Nanobody edits against an archaeal ArsR family regulator

The target is an ArsR family transcriptional regulator from a Thermoprotei archaeon, possibly a single domain of it.

Target sequence: MSEEYSRLVGNIALREIINSLKSGEKTVNAIVEDLKKVSPSGITPLAVELYLWLLQQKGYVQAKGSGPNATYTITDKWKELESKAAK

Starting nanobody, numbered sequentially rather than by an antibody scheme: QVQLQESGGGLVQPGGSLRLSCTASESIYRGYDIGWYRQISGKERELVARISKDGGRIDYSDSVKGRFTITRDNTKNTVYLQMNSLKRGDTAVYYCNAASYEDGDLSYIWGQGTQVTVSS

In silico complex, binder last:
């Protein structure tokens, strides 16, 4: 069905970033704290920021502001992709 | 073999200007988003500016907005960071970064870094 959805959620870091954002808009540091809860050996703030940059390029995540205080949210484009892949 | 080559660092007085260059192989330049990060002594590496591979998206940290400009030169496979109105707080090692997302994998490459020192 949606090969893109499967590829994205098959990456554990990407999946957990998206799951973190399902509870509301967050900064990079807030996302990192959520990811530490599921993978303490984890992920650096830098890797999270790079993943977010790439998700923005695809239109799945949107940023408000810039720099360390920027916050991120899931877009309707992601929600549509996820709903099409639901089963 | 160095996949990203930075140049242009040096010593400059407050208020001065420098231009950093990051030259990449053709495949990296065309396939990766390229940006500049810096490491101020005693701190973690932080974003300065980045530009998407198609040039359509540019991001700056708040601390450099209005002073720094990132551009791509497709004829030279090079990304430039023009740094104006430099402050002592801009003193850092500046790193070029190339990042790509493919098939669920984040791939990224760092340059060796170039020192920028702002001192009166």
């Amino acid at each position: 069905m949606s090969e893109e959805y499967s590829r994205l959620v098959g990456n554990i870091a990407l999946r957990e970033i998206i799951n973190s954002l399902k509870s509301g808009e967050k900064t990079v540091n807030a996302i990192v704290e959520d990811l530490k809860k599921v993978s303490p050996s984890g992920i650096t703030p830098l890797a999270v920021e790079l993943y977010l940059w790439l998700l923005q390029q695809k239109g799945y995540v949107q940023a408000k502001g810039s720099g360390p205080n920027a916050t991120y949210t899931i877009t309707d484009k992601w929600k549509e992709l996820e709903s099409k892949a639901a089963k | 073999q160095v996949q990203l080559q930075e140049s242009g660092g040096g010593l400059v007085q407050p208020g001065g200007s420098l231009r950093l260059s990051c030259t990449a192989s053709e495949s990296i330049y065309r396939g990766y988003d390229i940006g500049w990060y810096r490491q101020i002594s005693g701190k973690e590496r932080e974003l300065v500016a980045r530009i998407s591979k198609d040039g359509g998206r540019i991001d700056y940290s708040d601390s450099v907005k209005g002073r720094f400009t990132i551009t791509r030169d497709n004829t030279k496979n090079t990304v430039y960071l023009q740094m104006n109105s430099l402050k002592r707080g801009d003193t850092a090692v500046y790193y070029c970064n190339a990042a790509s997302y493919e098939d669920g994998d984040l791939s990224y490459i760092w340059g060796q870094g170039t020192q920028v020192t702002v001192s009166s």

All structures and binding effects described here come from computational prediction, and none from laboratory measurement.

Trial 1. The edit is R to Y at position 57, in CDR2, and the design ranks far higher than the start. The starting nanobody has no reliable placement on the target, whereas Y57 settles against the target's helical residues W53 and Q57. A tyrosine ring plausibly covers the flat tryptophan better than a flexible, charged arginine does. This design becomes the incumbent.

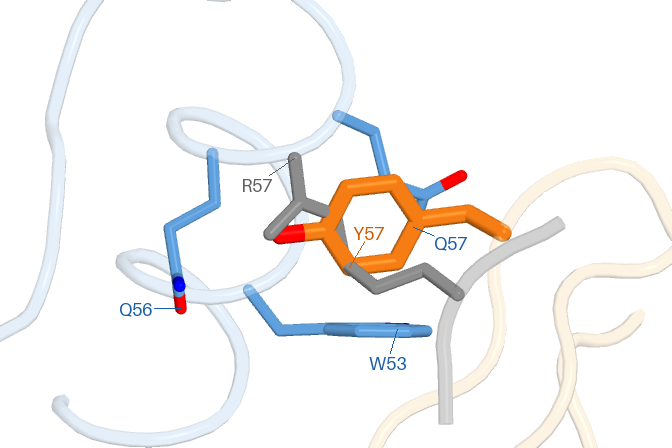
R to Y at position 57 beside target W53, Q56 and Q57, with the old side chain gray, the new one orange and target residues blue. Only one of the repeated predictions is pictured each time, with dashes for its possible hydrogen bonds; the text counts only contacts that most of the models share.

Trial 2. Two CDR3 edits come together, G to R at position 104 and L to K at position 106, and the variant is predicted to bind far more weakly. In the incumbent, the G104 backbone hydrogen-bonds to the target's loop residue N11, while L106 lies against target A47, L50 and Y51. The variant has no dependable pose. Putting a charged lysine on that nonpolar patch could be costly, but the two edits cannot be separated here.

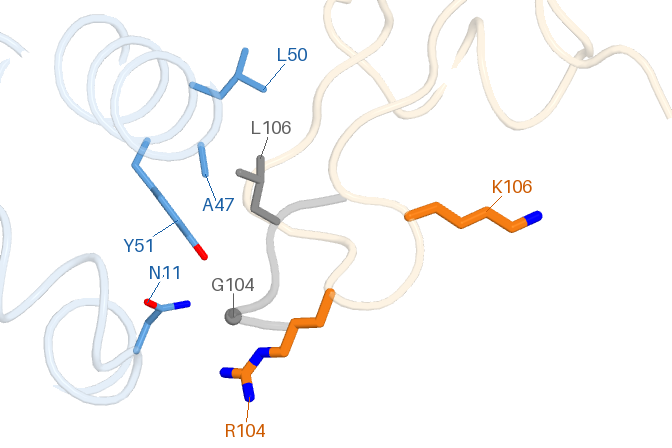
G to R at position 104 and L to K at position 106, overlaid on the incumbent's pose near target N11, A47, L50 and Y51.

Trial 3. Changing Y to L at position 108, in CDR3, ranks lower. Y108 spans the target's L46 and L50, but leucine reaches only L50, and the binder's A99 and L106 lose their own contacts with L50. The broad ring appears to cover both leucines while keeping its neighbors seated.

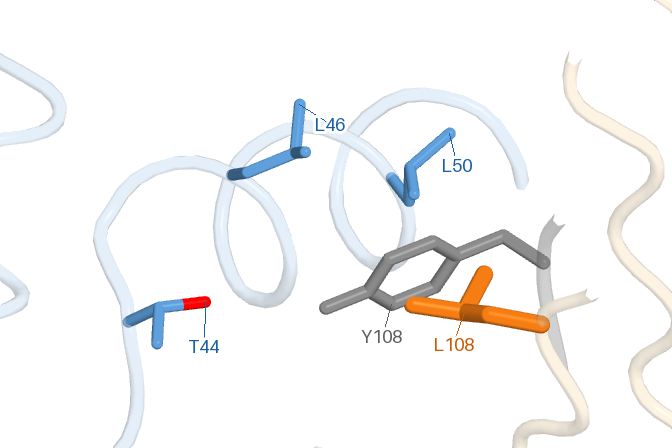
Y to L at position 108, with target T44, L46 and L50.

Trial 4. With R to W at position 50, in CDR2, the design ranks far lower. The binder's R50 rests against target W53, an arrangement that suits arginine's flat, positively charged end. With tryptophan, the complex can no longer be placed with confidence. The rigid double ring may be too bulky, or the charge may be missed.

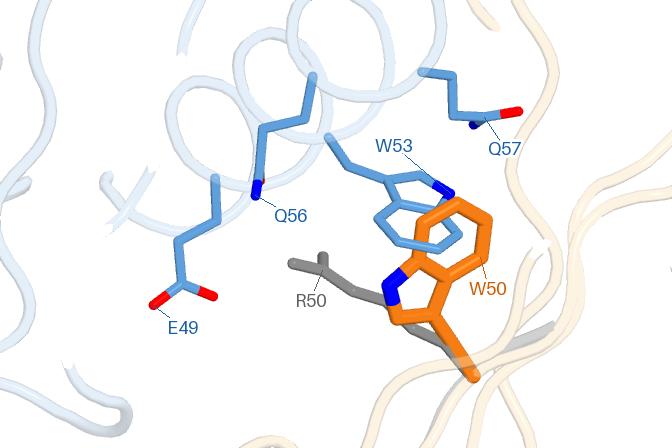
R to W at position 50, overlaid on the incumbent's pose near target E49, W53, Q56 and Q57.

Trial 5. Y to F at position 57 is paired with L to N at position 106, and predicted binding is much weaker. No reliable pose remains to show what becomes of the Y57 contacts with target W53 and Q57, or the L106 contacts with target A47, L50 and Y51. Replacing a nonpolar side chain with an amide is the more drastic change, though this trial alone cannot assign the loss.

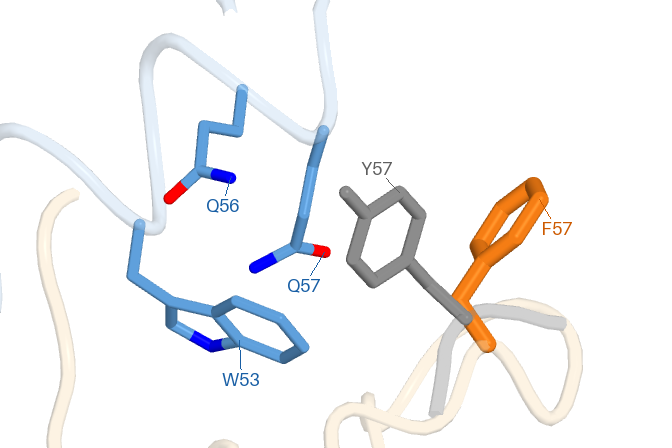
Y to F at position 57, overlaid on the incumbent's pose near target W53, Q56 and Q57.

Trial 6. The edit Y to F at position 101, in CDR3, ranks lower. Y101 touches the target's L14, Y51 and L54; phenylalanine keeps Y51 and L54 but trades L14 for L50. The hydroxyl may help position the ring, although this modest rearrangement does not clearly explain the drop.

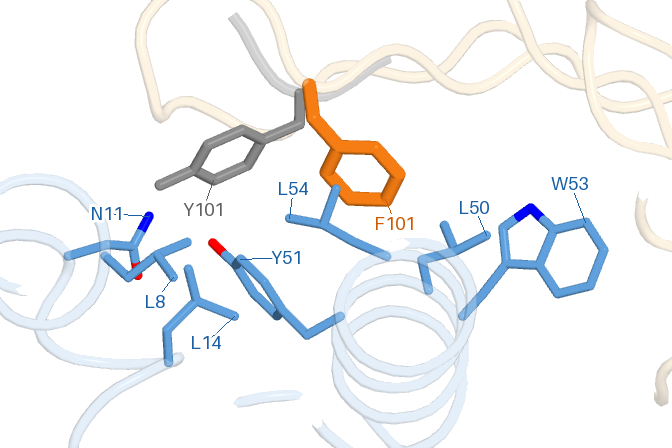
Y to F at position 101, among target L8, N11, L14, L50, Y51, W53 and L54.

Trial 7. A variant with L to F at position 106 is predicted to bind far more weakly. Leucine fits against target A47, L50 and Y51, while phenylalanine leaves the nanobody without a settled position. Both side chains are hydrophobic, so this site seems to select for shape as well, and a rigid ring may not fit.

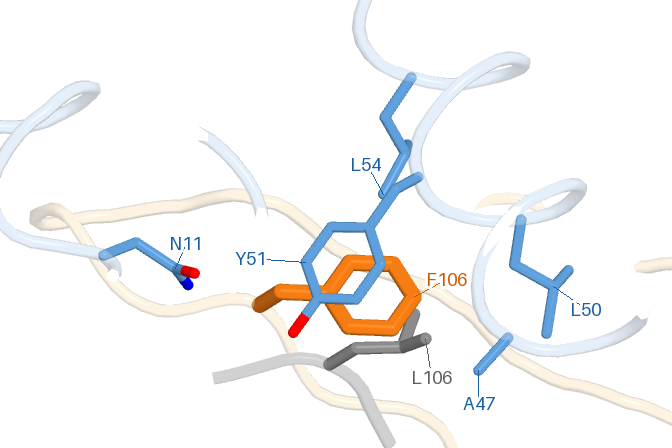
L to F at position 106, with target N11, A47, L50, Y51 and L54.

Trial 8. L to V at position 106 ranks far below the incumbent. Again the well-defined pose disappears. Valine is shorter and branches next to the backbone, so it may fall short of the target surface around A47, L50 and Y51. With both a larger and a smaller substitute faring poorly, leucine looks closely matched to the space.

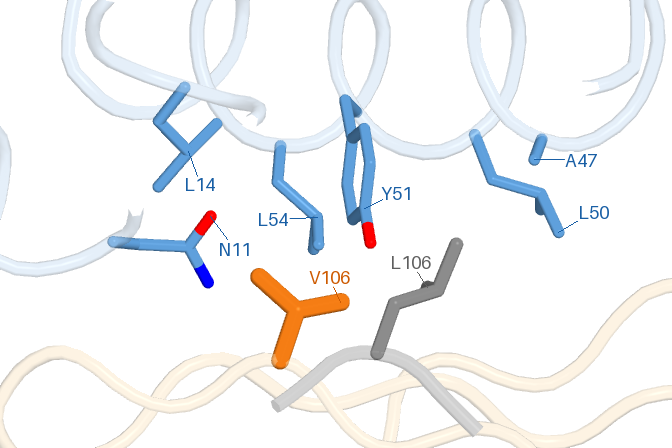
L to V at position 106, with target N11, L14, A47, L50, Y51 and L54.

Trial 9. Changing D to N at position 33, in CDR1, gives much weaker predicted binding. D33 hydrogen-bonds to the target's W53 and Q57 and also lies against W53; the asparagine variant has no trustworthy pose. The two side chains are almost the same size, which points to the carboxylate. Its charged oxygens both accept hydrogen bonds, whereas the neutral amide swaps one for a donor.

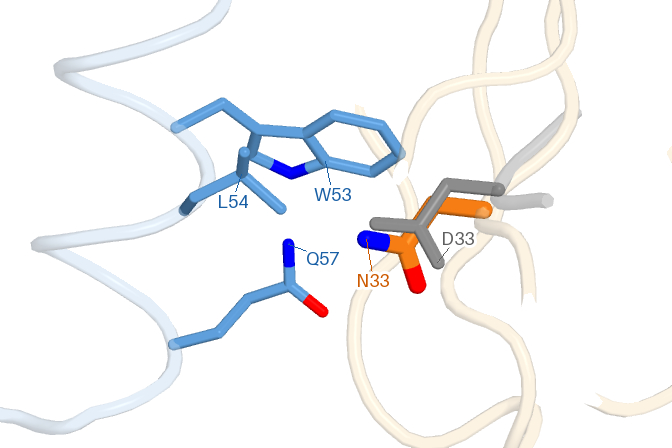
D to N at position 33, with target W53, L54 and Q57.

Trial 10. On its own, Y to F at position 57 ranks about level with the incumbent. Phenylalanine meets target W53 and Q57 just as tyrosine does, so the hydroxyl seems dispensable in this design. That suggests the loss in trial 5 came mainly from asparagine at binder position 106. The incumbent keeps Y57.

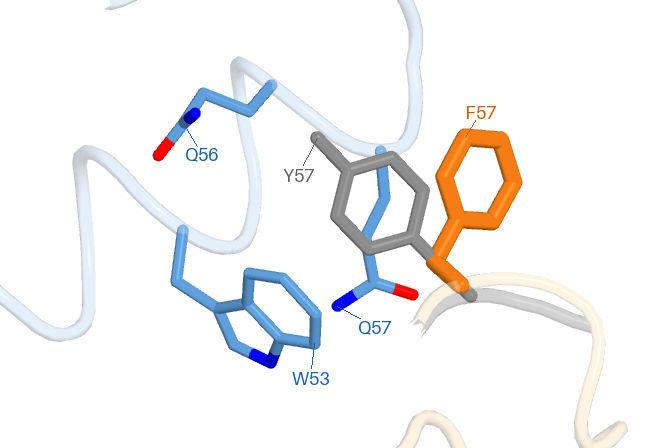
Y to F at position 57, with target W53, Q56 and Q57.

Trial 11. The design with Y to V at position 57 ranks lower. Valine still touches target W53 but no longer reaches Q57. Elsewhere, the binder's R50 gains a salt bridge to target E49, and Y101 picks up target L8 and K58. However, binder D33 loses its hydrogen bond to Q57, while L106 and Y108 slip off target A47 and L46, respectively. An aromatic ring at 57 apparently helps hold the wider interface in register.

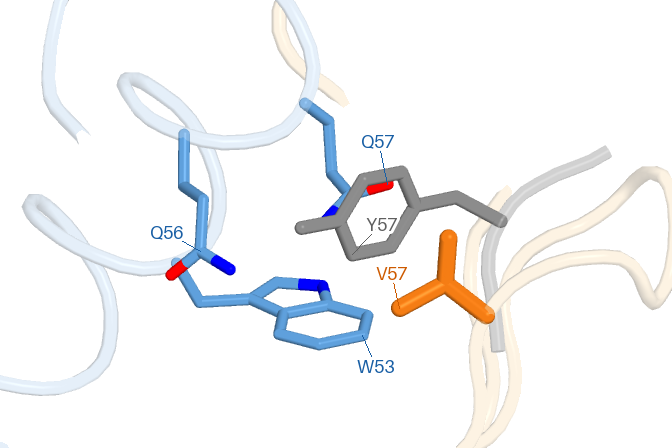
Y to V at position 57, with target W53, Q56 and Q57.

Trial 12. With G to F at position 104, the nanobody is predicted to bind more tightly. Glycine offers only its backbone hydrogen bond to target N11. Phenylalanine keeps that bond and nestles among target L8, L14 and L54, also touching E4, R7 and K58. The binder's D105 gains a hydrogen bond to N11, and the L106 backbone gains one to target Y51. The ring probably fills a vacant, leucine-lined hollow. This design is the new incumbent.

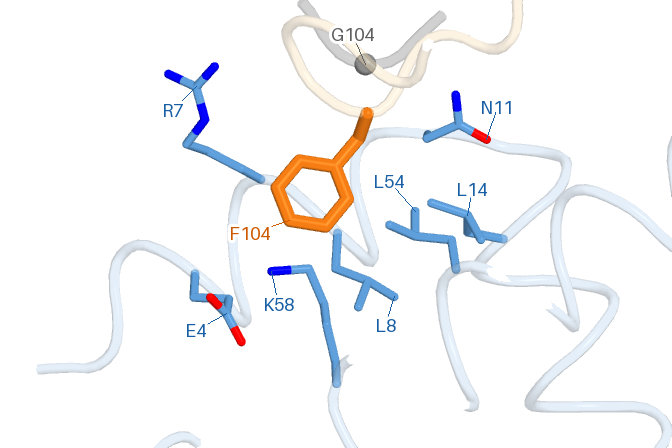
G to F at position 104, among target E4, R7, L8, N11, L14, L54 and K58.

Trial 13. F to H at position 104 ranks lower. Histidine retains the backbone bond to target N11, stays against R7 and adds a hydrogen bond to the R7 backbone, but it gives up E4, L8, L14, L54 and K58. The new polar bond seems a poor exchange for hydrophobic contact with the leucines.

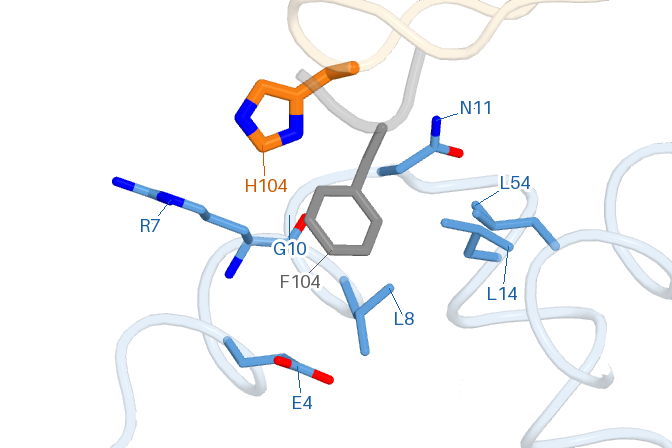
F to H at position 104, among target E4, R7, L8, G10, N11, L14 and L54.

Trial 14. S to T at position 100, in CDR3, leaves the ranking essentially unchanged. Neither side chain makes lasting contact with the target, so the extra methyl group has little apparent opportunity to matter. The incumbent retains serine.

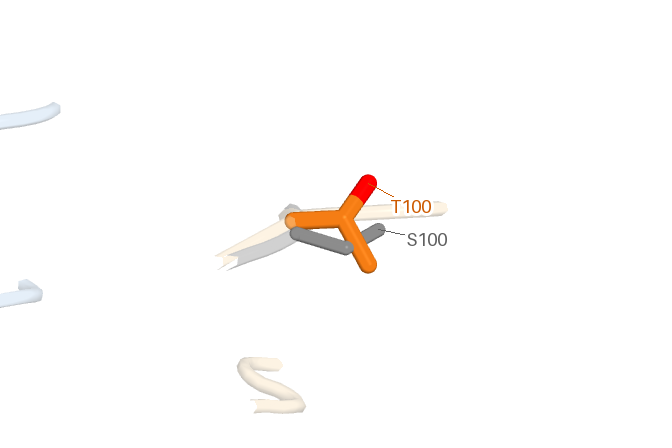
S to T at position 100, with no target residue near enough to draw.

Trial 15. G to K at position 56, in CDR2, arrives with N to M at position 97, at the base of CDR3, and the design ranks higher. Position 56 has no persistent target contact before or after. N97 only grazes target L50, whereas methionine lies against it, a natural pairing of nonpolar side chains. The binder's F104 backbone gains a hydrogen bond to target Y51, while D105 loses its bond to N11. Methionine offers the more visible explanation, but neither edit is tested alone. Both are carried into the new incumbent.

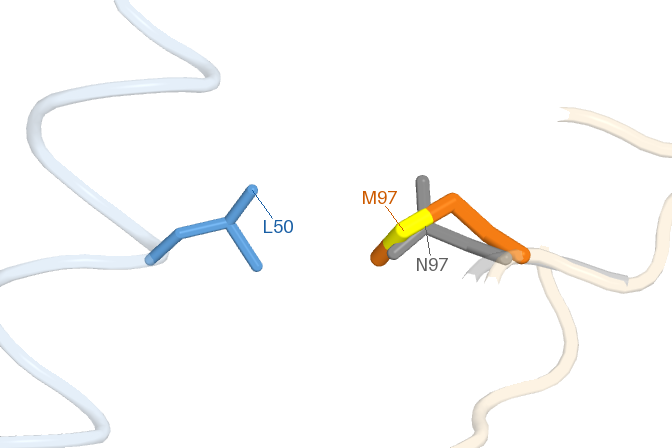
N to M at position 97, with target L50.

Trial 16. Combining D to Y at position 33 with F to Q at position 104 gives far weaker predicted binding. Y33 leans on target W53 and Q57 without aspartate's hydrogen bonds. Q104 keeps target R7 and the backbone bond to N11, but loses L8, L14, L54, K58 and the backbone bond to Y51. Also gone are the salt bridge from binder D103 to target R7, the Y57 hydrogen bond to the target's Q57 backbone, and the L106 backbone bond to Y51. Either edit could be responsible.

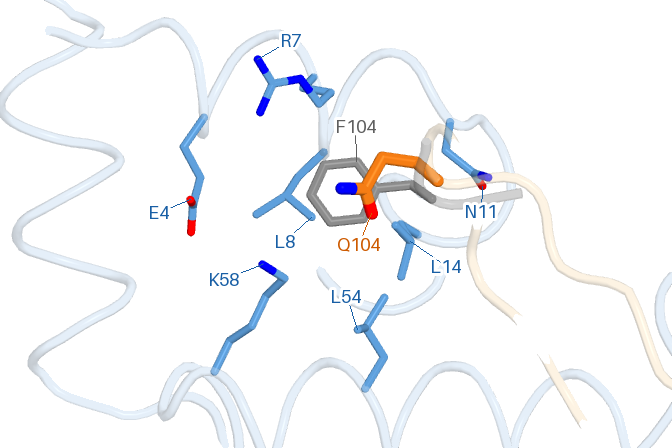
F to Q at position 104, among target E4, R7, L8, N11, L14, L54 and K58.

Trial 17. Alone, D to Y at position 33 ranks far lower. Tyrosine contacts target W53 and Q57 and hydrogen-bonds to Q57, but the bond to W53 is lost, and the binder's framework W110 leaves target L46. Together with the asparagine result, this suggests a need for the compact carboxylate. This edit suffices for a large drop, so glutamine's share in trial 16 remains unknown.

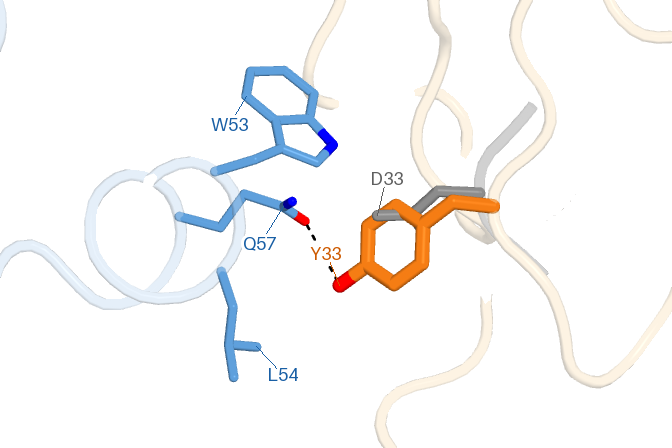
D to Y at position 33, with target W53, L54 and Q57.

Trial 18. The variant with Y to I at position 101 is predicted to bind more weakly. In this incumbent, Y101 hydrogen-bonds to the backbone of target L50 and lies against L50, W53 and L54. Isoleucine keeps only L54, and the backbones of binder F104 and L106 lose their bonds to target Y51. Since phenylalanine also ranks lower, both tyrosine's reach and its hydroxyl probably help seat CDR3.

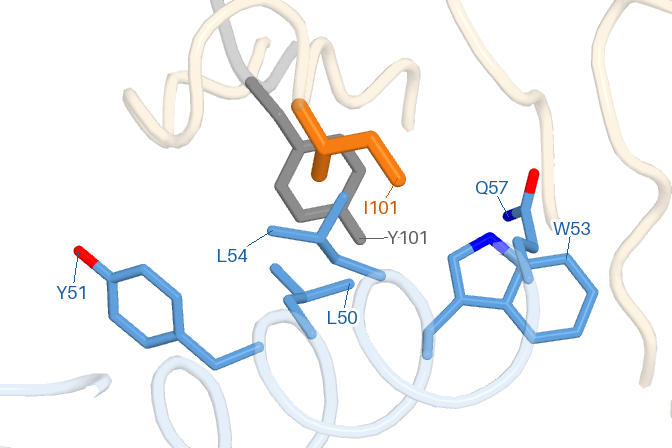
Y to I at position 101, with target L50, Y51, W53, L54 and Q57.

The best design overall comes from trial 15. It carries K56, Y57, M97 and F104, ranks far higher than the start, and has a confidently predicted interface.

Final nanobody: QVQLQESGGGLVQPGGSLRLSCTASESIYRGYDIGWYRQISGKERELVARISKDGKYIDYSDSVKGRFTITRDNTKNTVYLQMNSLKRGDTAVYYCMAASYEDFDLSYIWGQGTQVTVSS

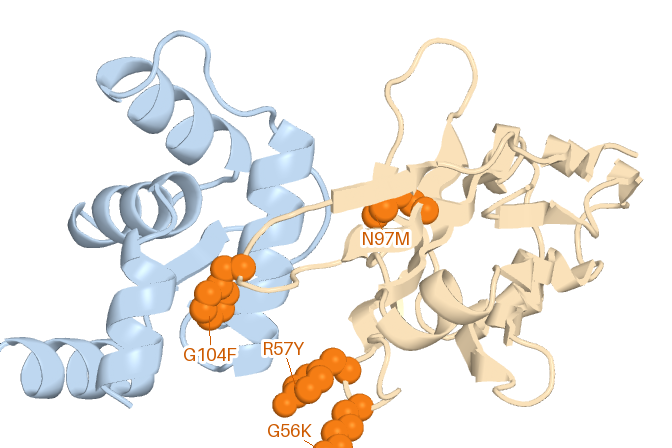
The final complex, with the target pale blue, the binder pale orange and side chains that differ from the start as orange spheres.

The predictions favor a binder that surrounds target W53 and Q57 with aspartate at 33, arginine at 50 and an aromatic ring at 57, where tyrosine and phenylalanine fare alike in the one direct comparison. Along the target's nonpolar helical surface from L46 to L54, they favor tyrosine at binder positions 101 and 108 and specifically leucine at 106. Methionine at 97 suits target L50, though its benefit is not separated from that of K56. At binder position 104, they favor phenylalanine reaching target L8, L14 and L54 while its backbone bonds to N11 and Y51.

Other modelled contacts, never probed by an edit, include binder Y37 and W110 with target L46, binder A99 with L50, binder D59 with W53, binder D62 with S66, and binder D103 with R7.

The predictions argue most strongly against replacing binder D33 or L106, even conservatively, and against tryptophan at 50. They also disfavor aliphatic replacements for the rings at 57, 101 and 108, removing the hydroxyl at 101, and trading hydrophobic contact at 104 for a polar side chain.